# Fitting a minibinder to a TonB family protein

The surface covered by this binder combined a helical stretch, where leucines and isoleucines lay among charged side chains, with strands offering hydrophobic patches and exposed backbone. It belonged to a TonB family protein from Cyclobacteriaceae, and the sequence used may represent a single domain.

Target sequence: MKKTLSIFAFTFLIILTVAAQETRLIANNSNNEKKEVLLREMELPEFIGGQEAMATFIQQQIIYPDLAFRQGVEGVVLVNFRISEKGEILKPYIAQSVHPDLDNEALRLIKEMPKWSPALQNGVPKEVAYQLPIRFELNN

Starting minibinder, 84 residues: SNFNRNGSLNSEEMKKYLLEQLSELLQKVKDGEFEKQLGEYQDDVIEIIEYLIDYLKTQEPSDEELQAIFEILNKILIYVDQNQ

In silico complex, binder last:
């Protein structure tokens, strides 16, 4: 009950803050209204619960592959994929490789994700390309 | 044993990522790669991207600002998506 409300309030606050920064970061010349219309036409696809929910999912589900762990391999894997009009993840592939085992784990993580909220263009769901960086880091 | 810190980029990594992606996108837009998709917005998009690149190079963006820049980048990428 109360805990569910806190999660929604936190997510809502983050969204409002980022939106304010977007407006500020584009407001710098005579065509500010036109630029705002352009950016308002697009709503990004979103992992349900936002960036913090996605970070939690990745942290809880990621498995450092044994060989890469033993070899001390670290880095950022870039995964490209599409998000359908219904929020389904389609056709994931590696855009920037680090190590075959890390690449495979990054792909597994993407494939295991729940449905996303789809992108909207002028309120209409659209299939879009998207990219996520997945960081692999060893402590010590 | 080691603890794994995996997932999202830190602020320095995000800044580097955004600079690389914005710079690549800027070059493609200036080269006319998205002229059909952008239409009358082409100069506006160039101005937005140039401002963001300069901001990333000359300021110390907060995490909220980095997230906002990331979202602006992706909105432009979605707008010009060649597969739509």
């Amino acid at each position: 009950m109360k805990k569910t409300l806190s999660i929604f309030a936190f997510t809502f606050l983050i969204i409002l803050t980022v939106a304010a920064q977007e407006t500020r970061l584009i407001a710098n010349n005579s065509n500010n209204e036109k630029k705002e219309v352009l950016l308002r036409e697009m709503e990004l696809p979103e992992f349900i619960g936002g960036q913090e929910a996605m970070a939690t999912f990745i942290q809880q589900q990621i498995i450092y592959p044994d060989l890469a762990f033993r070899q001390g391999v670290e880095g950022v894997v870039l995964v490209n994929f599409r998000i359908s009009e219904k929020g389904e993840i389609l056709k994931p592939y590696i855009a920037q490789s680090v190590h075959p085992d890390l690449d495979n784990e990054a792909l597994r993580l993407i494939k295991e994700m729940p449905k996303w909220s789809p992108a909207l263009q002028n309120g209409v769901p659209k299939e879009v390309a998207y990219q996520l960086p997945i960081r692999f880091e060893l402590n010590n | 044993s080691n603890f794994n810190r995996n997932g999202s980029l830190n602020s320095e990594e995000m800044k580097k990522y955004l600079l690389e992606q914005l710079s690549e996108l800027l070059q493609k837009v200036k080269d006319g790669e998205f002229e059909k998709q952008l239409g009358e917005y082409q100069d506006d998009v160039i101005e937005i991207i140039e401002y963001l690149i300069d901001y990333l190079k000359t300021q110390e963006p907060s995490d909220e600002e980095l997230q906002a820049i990331f979202e602006i980048l992706n909105k432009i990428l979605i707008y010009v998506d060649q597969n739509q």

Every structure and binding outcome here was computed, and none was measured. Each mutant was built on, and compared with, the best design so far, which we will call the incumbent. All swaps were in the binder.

## 1. Arg5→Lys/Ser8→Met

For binding to the target, Arg5→Lys/Ser8→Met was predicted to be beneficial. Both loop positions had only grazed the target. Now Lys5 made a backbone hydrogen bond to target Arg135, and Met8 lay against target Met54 and Ala55. A longer, greasier side chain plausibly suited that patch, though neither swap was tested alone. Both were carried forward.

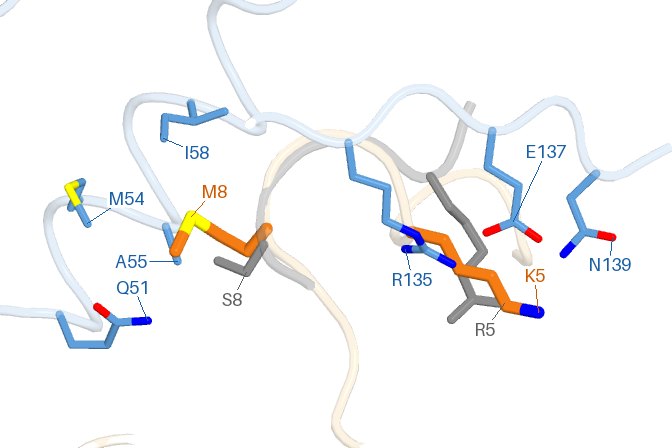
Arg5→Lys/Ser8→Met near target Met54, Ala55 and Arg135, with old side chains gray, new ones orange and target residues blue. Throughout, dashed lines are the polar contacts of just the one model drawn; the text counts only contacts that most of the models share.

## 2. Tyr17→Glu/Gln21→Phe/Glu40→Asp

In the presence of Tyr17→Glu/Gln21→Phe/Glu40→Asp, predicted binding appeared greatly diminished. Tyr17 in helix 1 had covered target Leu78, Gln131 and Pro133 and hydrogen-bonded to that glutamine, whereas glutamate scarcely reached the leucine. Phe21 added little, and Asp40 kept only a backbone bond to target Lys34. Trading an aromatic ring for a charge on a largely nonpolar patch was the likeliest cost. The incumbent stayed.

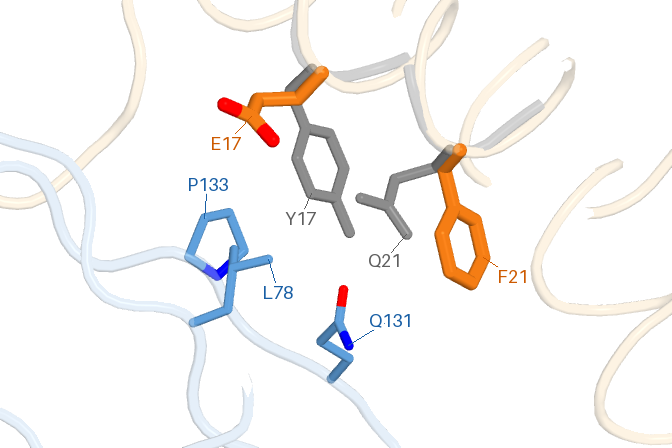
Tyr17→Glu/Gln21→Phe beside target Leu78, Gln131 and Pro133.

## 3. Asn10→Tyr/Ile48→Met/Asp81→Tyr

Relative to the incumbent, Asn10→Tyr/Ile48→Met/Asp81→Tyr weakened the modelled association. Position 10 remained marginal, and Met48 in helix 3 added contact with target Leu39. Tyr81, however, gave up a loop salt bridge to target Arg82, which may have outweighed that gain. The mutant was dropped.

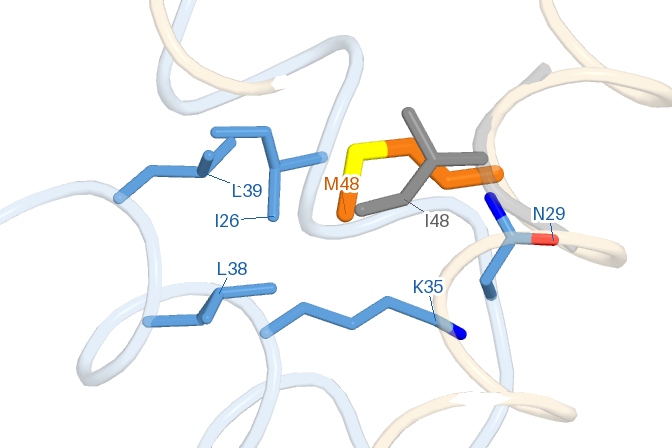
Ile48→Met near target Lys35, Leu38 and Leu39.

## 4. Glu64→Asp/Glu65→Ala/Ile72→Met

For binding, Glu64→Asp/Glu65→Ala/Ile72→Met was computed to be detrimental. In helix 4, Asp64 made no lasting contact, Ala65 lost target Gln21 and the salt bridge to target Arg24, and Met72 left target Glu22 and Ile26 for Leu39. The whole binder shifted, loosening helix 3 from target Lys34 and Lys35, so blame was hard to assign. None of the swaps was kept.

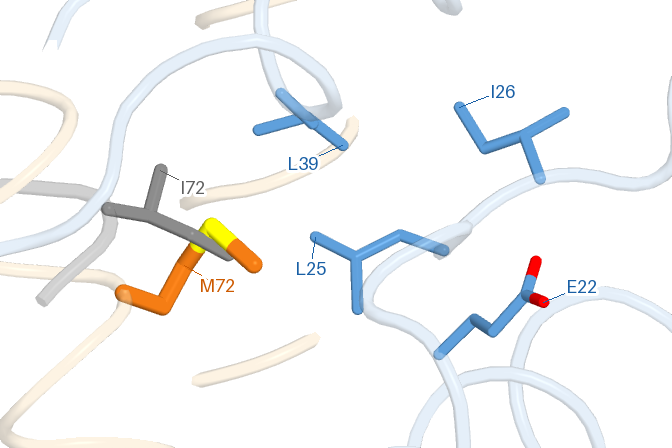
Ile72→Met among target Glu22, Leu25, Ile26 and Leu39.

## 5. Leu52→Met/Glu64→Leu/Ile72→Leu

With Leu52→Met/Glu64→Leu/Ile72→Leu, predicted binding appeared unaffected. Leu72 preserved the contacts with target Glu22 and Ile26 and added Leu25, suggesting that another branched aliphatic side chain fitted here. Leu64 found target Thr17, while Met52 lost a faint contact with target Leu25. The incumbent remained.

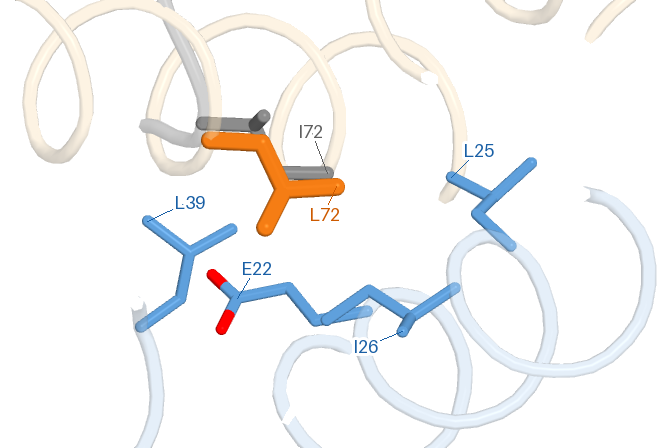
Ile72→Leu among target Glu22, Leu25, Ile26 and Leu39.

## 6. Glu13→Lys/Asn83→Phe

Against the incumbent, Glu13→Lys/Asn83→Phe did not appreciably alter the expected association. Reversing the charge in helix 1 removed a salt bridge with target Arg135 but also relieved a like-charge pairing with target Glu137, and the effects may have cancelled. Phe83 merely brushed target Arg82. Neither swap was retained.

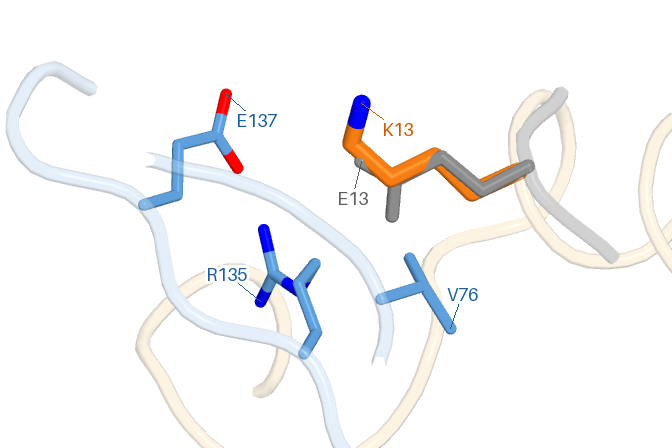
Glu13→Lys beside target Val76, Arg135 and Glu137.

## 7. Tyr41→Ile/Tyr55→Phe/Asn74→Val

For binding to the target, Tyr41→Ile/Tyr55→Phe/Asn74→Val was predicted to be neutral. Ile41 kept target Lys34 but lost Leu38, Phe55 still rested on target Leu25, and Val74 took over the asparagine's contacts with target Leu44 and Tyr130. Preserved packing may explain the tolerance, although binder Glu47 lost its salt bridge to target Lys35. The incumbent held.

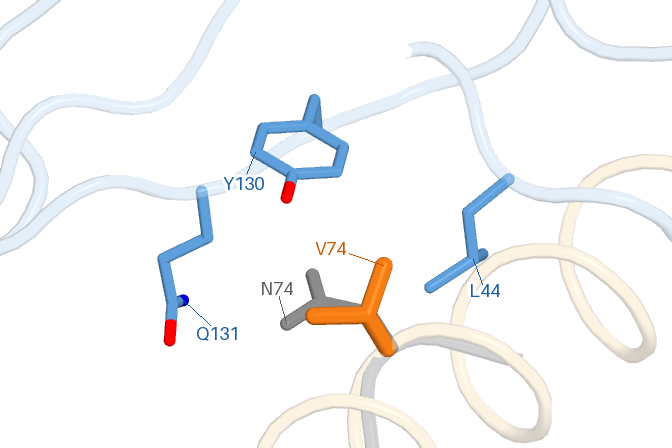
Asn74→Val near target Leu44, Tyr130 and Gln131.

## 8. Asp44→Leu/Tyr51→Asp/Tyr55→Phe

In the presence of Asp44→Leu/Tyr51→Asp/Tyr55→Phe, modelled binding appeared enhanced. In helix 3, the binder's new Leu44 gave up a salt bridge to target Lys34 but spread across target Asn31, Lys34, Lys35 and Leu38. Asp51 left target Leu25 and Asn28 for Ile26 and a salt bridge with Lys35, while Phe55 lay against target Arg24 and Leu25.

Lysine offers a hydrocarbon stem as well as a charged tip, and this combination may have made use of both. All three swaps entered the incumbent, with no way to credit one alone.

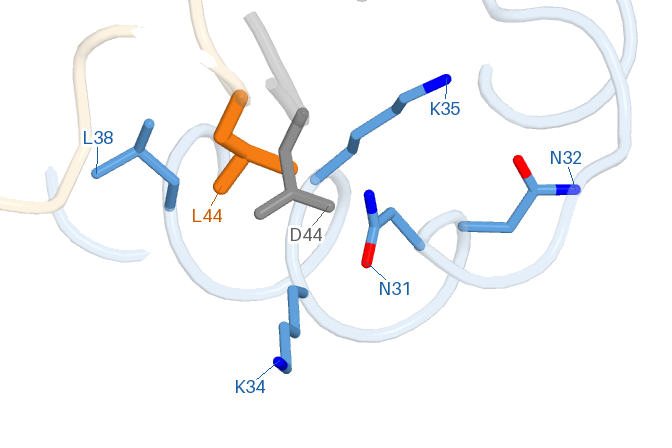
Asp44→Leu against target Asn31, Lys34, Lys35 and Leu38.

## 9. Asn6→Lys/Leu9→Pro/Leu73→Phe

Relative to the incumbent, Asn6→Lys/Leu9→Pro/Leu73→Phe strengthened the predicted association. Lys6 kept target Ile62 and gained Gln59, losing Tyr64 and a hydrogen bond to the Glu137 backbone. Pro9 retained target Pro133 but released Val76. In helix 4, Phe73 reached target Gln131, where leucine had made no stable contact, and binder Phe70 settled on target Tyr130.

Proline may have stiffened the loop, or the larger ring may have filled a gap beside the strand. The three swaps went forward together.

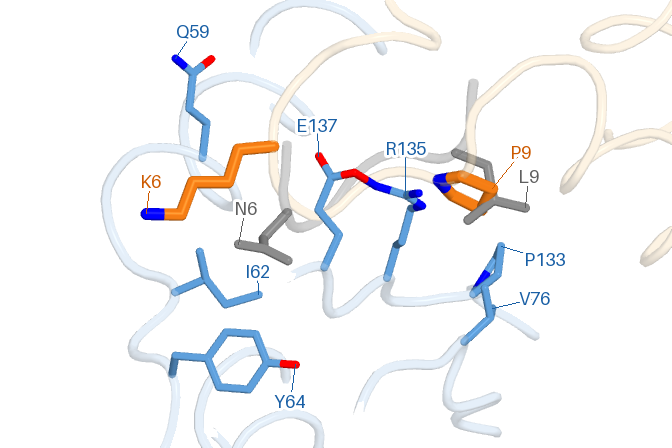
Asn6→Lys/Leu9→Pro near target Gln59, Ile62, Val76 and Pro133.

## 10. Met8→Glu/Ile69→Phe/Ile72→His

For binding, Met8→Glu/Ile69→Phe/Ile72→His was predicted to be severely detrimental. The binder could no longer be placed reliably, leaving no new contacts to interpret. Met8 had covered target Ala55, Ile69 target Leu25, and Ile72 target Glu22 and Leu39. Added charge, bulk or polarity plausibly disrupted this packing, and the mutant was discarded.

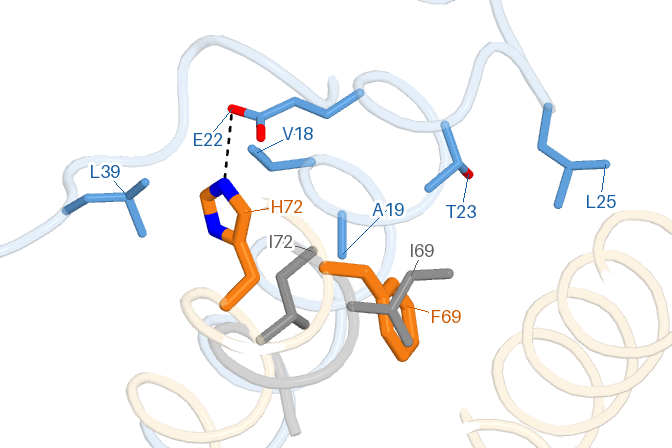
Ile69→Phe/Ile72→His with target Glu22, Leu25 and Leu39.

## 11. Asn2→Asp/Asp51→Ala/Glu71→Leu

With Asn2→Asp/Asp51→Ala/Glu71→Leu, computed binding appeared unaffected. Asp2 let go of target Glu52, and Leu71 stayed on target Leu44. Ala51 kept target Ile26 and added Asn28, but binder positions 47 and 51 both lost their salt bridges to target Lys35. New hydrogen bonds from binder Glu47 to target Asn28 and Asn29 may have compensated. The incumbent stood.

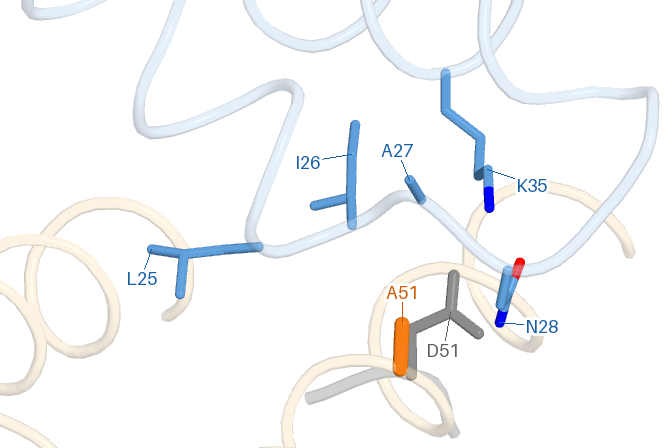
Asp51→Ala near target Ile26, Asn28 and Lys35.

## 12. Ile49→Ala/Glu65→Gln/Gln67→Met

Compared with the incumbent, Ile49→Ala/Glu65→Gln/Gln67→Met left the modelled association about the same. Position 49 stayed off the interface, and Met67 inherited the contact with target Gln51. Gln65 lost the salt bridge to target Arg24, suggesting that this bridge was dispensable and probably did not alone explain mutant 4. These swaps were set aside.

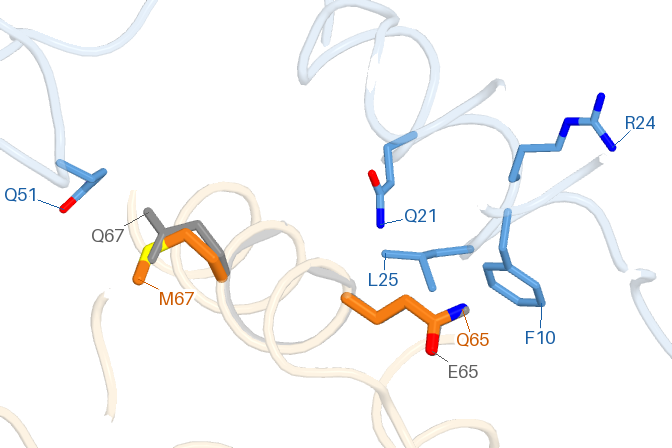
Glu65→Gln/Gln67→Met near target Phe10, Arg24 and Gln51.

## 13. Ile69→Trp/Leu77→Asp

For binding to the target, Ile69→Trp/Leu77→Asp was expected to be highly detrimental. No trustworthy arrangement emerged, so contacts could not supply the reason. Tryptophan may have been too large for the place isoleucine held on target Leu25. Leu77 had only skimmed target Gln131, but a charge there could have unsettled the binder's own helix 4. Neither swap survived.

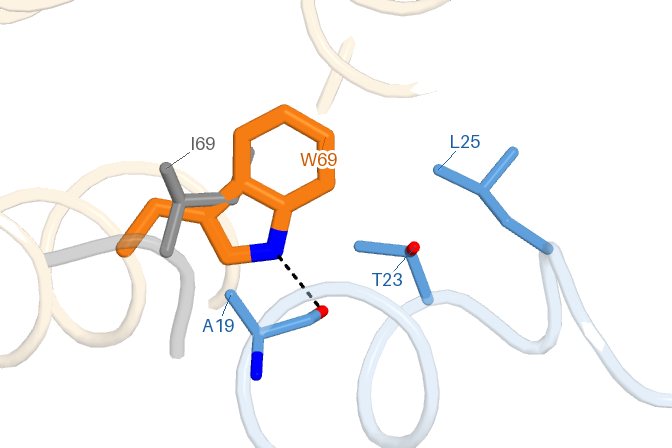
Ile69→Trp with target Ala19, Thr23 and Leu25.

## 14. Tyr41→Asn/Leu52→Ala

In the presence of Tyr41→Asn/Leu52→Ala, predicted binding appeared unchanged. Both helix 3 residues had become peripheral. Asn41 picked up target Leu38, while Ala52 lost a glancing contact with target Leu25. Binder Asp51 and Phe55 also slipped off target Ile26 and Leu25, at no evident net cost. The incumbent was retained.

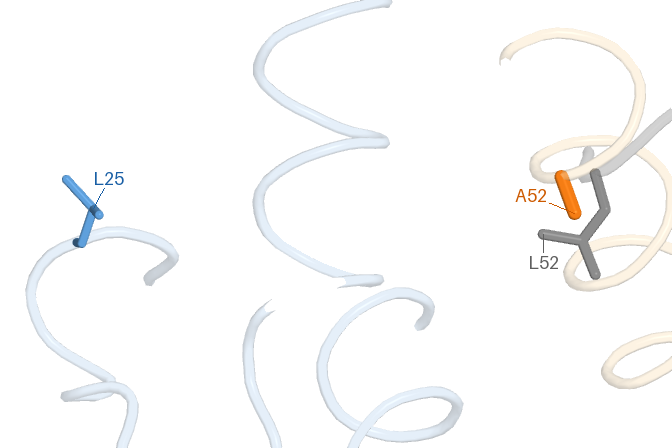
Leu52→Ala beside target Leu25.

## 15. Tyr79→Phe/Asn83→Ser

Relative to the incumbent, Tyr79→Phe/Asn83→Ser did not noticeably alter the computed association. Without its hydroxyl, position 79 in helix 4 lost hydrogen bonds to target Glu41 and the Leu38 backbone, but its ring still covered target Leu38 and Met42. Ser83 gained a hydrogen bond to target Arg82. Either that compensated or the packing mattered most. The mutant was not adopted.

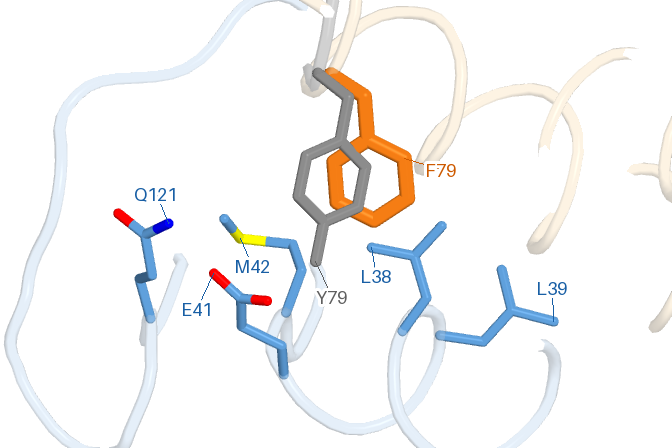
Tyr79→Phe against target Leu38, Glu41 and Met42.

## 16. Gly7→Tyr/Lys75→His/Ile78→Gln

For binding, Gly7→Tyr/Lys75→His/Ile78→Gln was predicted to be strongly detrimental. His75 kept its packing but lost the lysine's salt bridge to target Glu22 and hydrogen bonds to the backbone of target Leu39 and Met42. Gln78 put a polar amide where isoleucine had met target Met42 and Val128.

Tyr7 preserved the backbone bond to target Arg135 and reached target Ile58, Gln59 and Ile62, but binder Lys5 and Lys6 lost packing nearby. Any of the three swaps could have contributed, and none was kept.

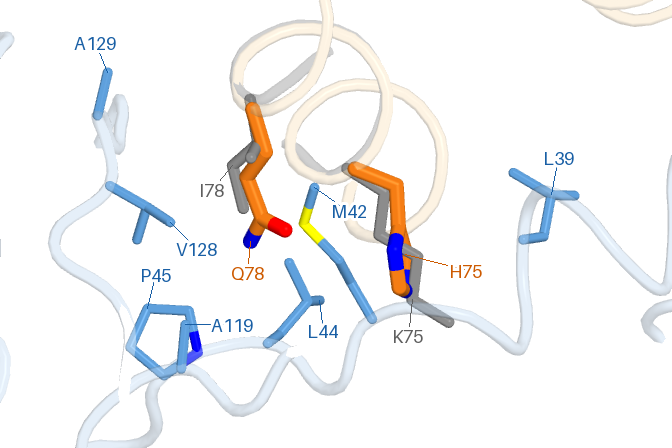
Lys75→His/Ile78→Gln among target Leu39, Met42, Leu44 and Val128.

## 17. Met8→Val/Tyr41→Asn/Tyr79→Leu

With Met8→Val/Tyr41→Asn/Tyr79→Leu, modelled binding appeared unaffected. Val8 held target Ala55 and added Ile58, and Asn41 again touched target Leu38. Leu79 shed the tyrosine's hydrogen bonds while staying on target Leu38 and Met42, a further hint that nonpolar coverage sufficed there. The incumbent stayed.

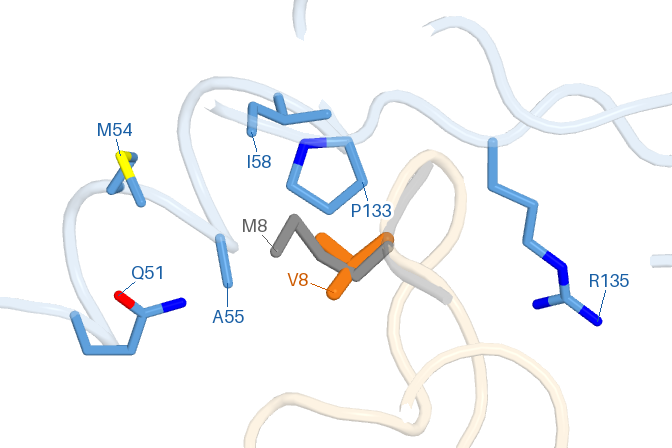
Met8→Val near target Met54, Ala55 and Ile58.

## What the target asked of a binder

The best design was mutant 9, carrying Arg5→Lys/Asn6→Lys/Ser8→Met/Leu9→Pro/Asp44→Leu/Tyr51→Asp/Tyr55→Phe/Leu73→Phe. Its interface was modelled with confidence, and its predicted binding was far better than the starting design's.

Final sequence: SNFNKKGMPNSEEMKKYLLEQLSELLQKVKDGEFEKQLGEYQDLVIEIIEDLIDFLKTQEPSDEELQAIFEIFNKILIYVDQNQ

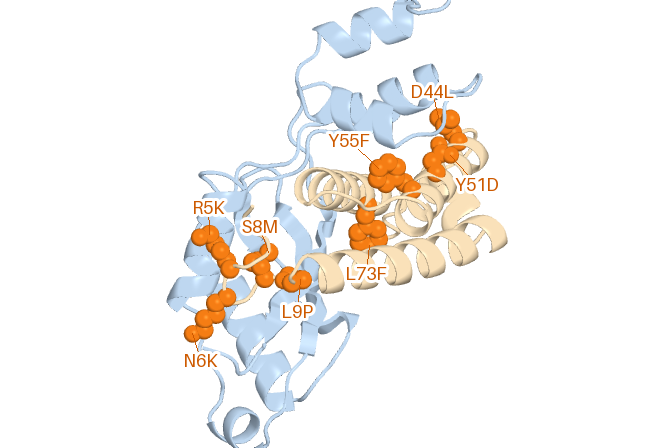
The final complex, with the target pale blue, the binder pale orange and side chains that differ from the start as orange spheres.

Because swaps came in groups, the lessons for single positions remained inferences. Along the target's strands, the predictions favored a binder with Gly7 pairing with the Arg135 backbone, and aromatic rings at positions 17, 70 and 73 covering target Leu78, Tyr130, Gln131 and Pro133.

Elsewhere they favored nonpolar binder side chains: methionine or valine at 8, leucine at 44, isoleucine at 69 and 78, isoleucine or leucine at 72, and a ring or leucine at 79. The strongest candidate for a polar anchor was binder Lys75, which reached both target Glu22 and nearby backbone. Salt bridges from binder positions 13, 51 and 65 seemed negotiable, while the one from Asp81 may have been worth keeping.

The predictions disfavored combinations that put an acid at binder position 17 or 77, a bulky ring at 69, histidine at 72 or 75, or a polar side chain at 78.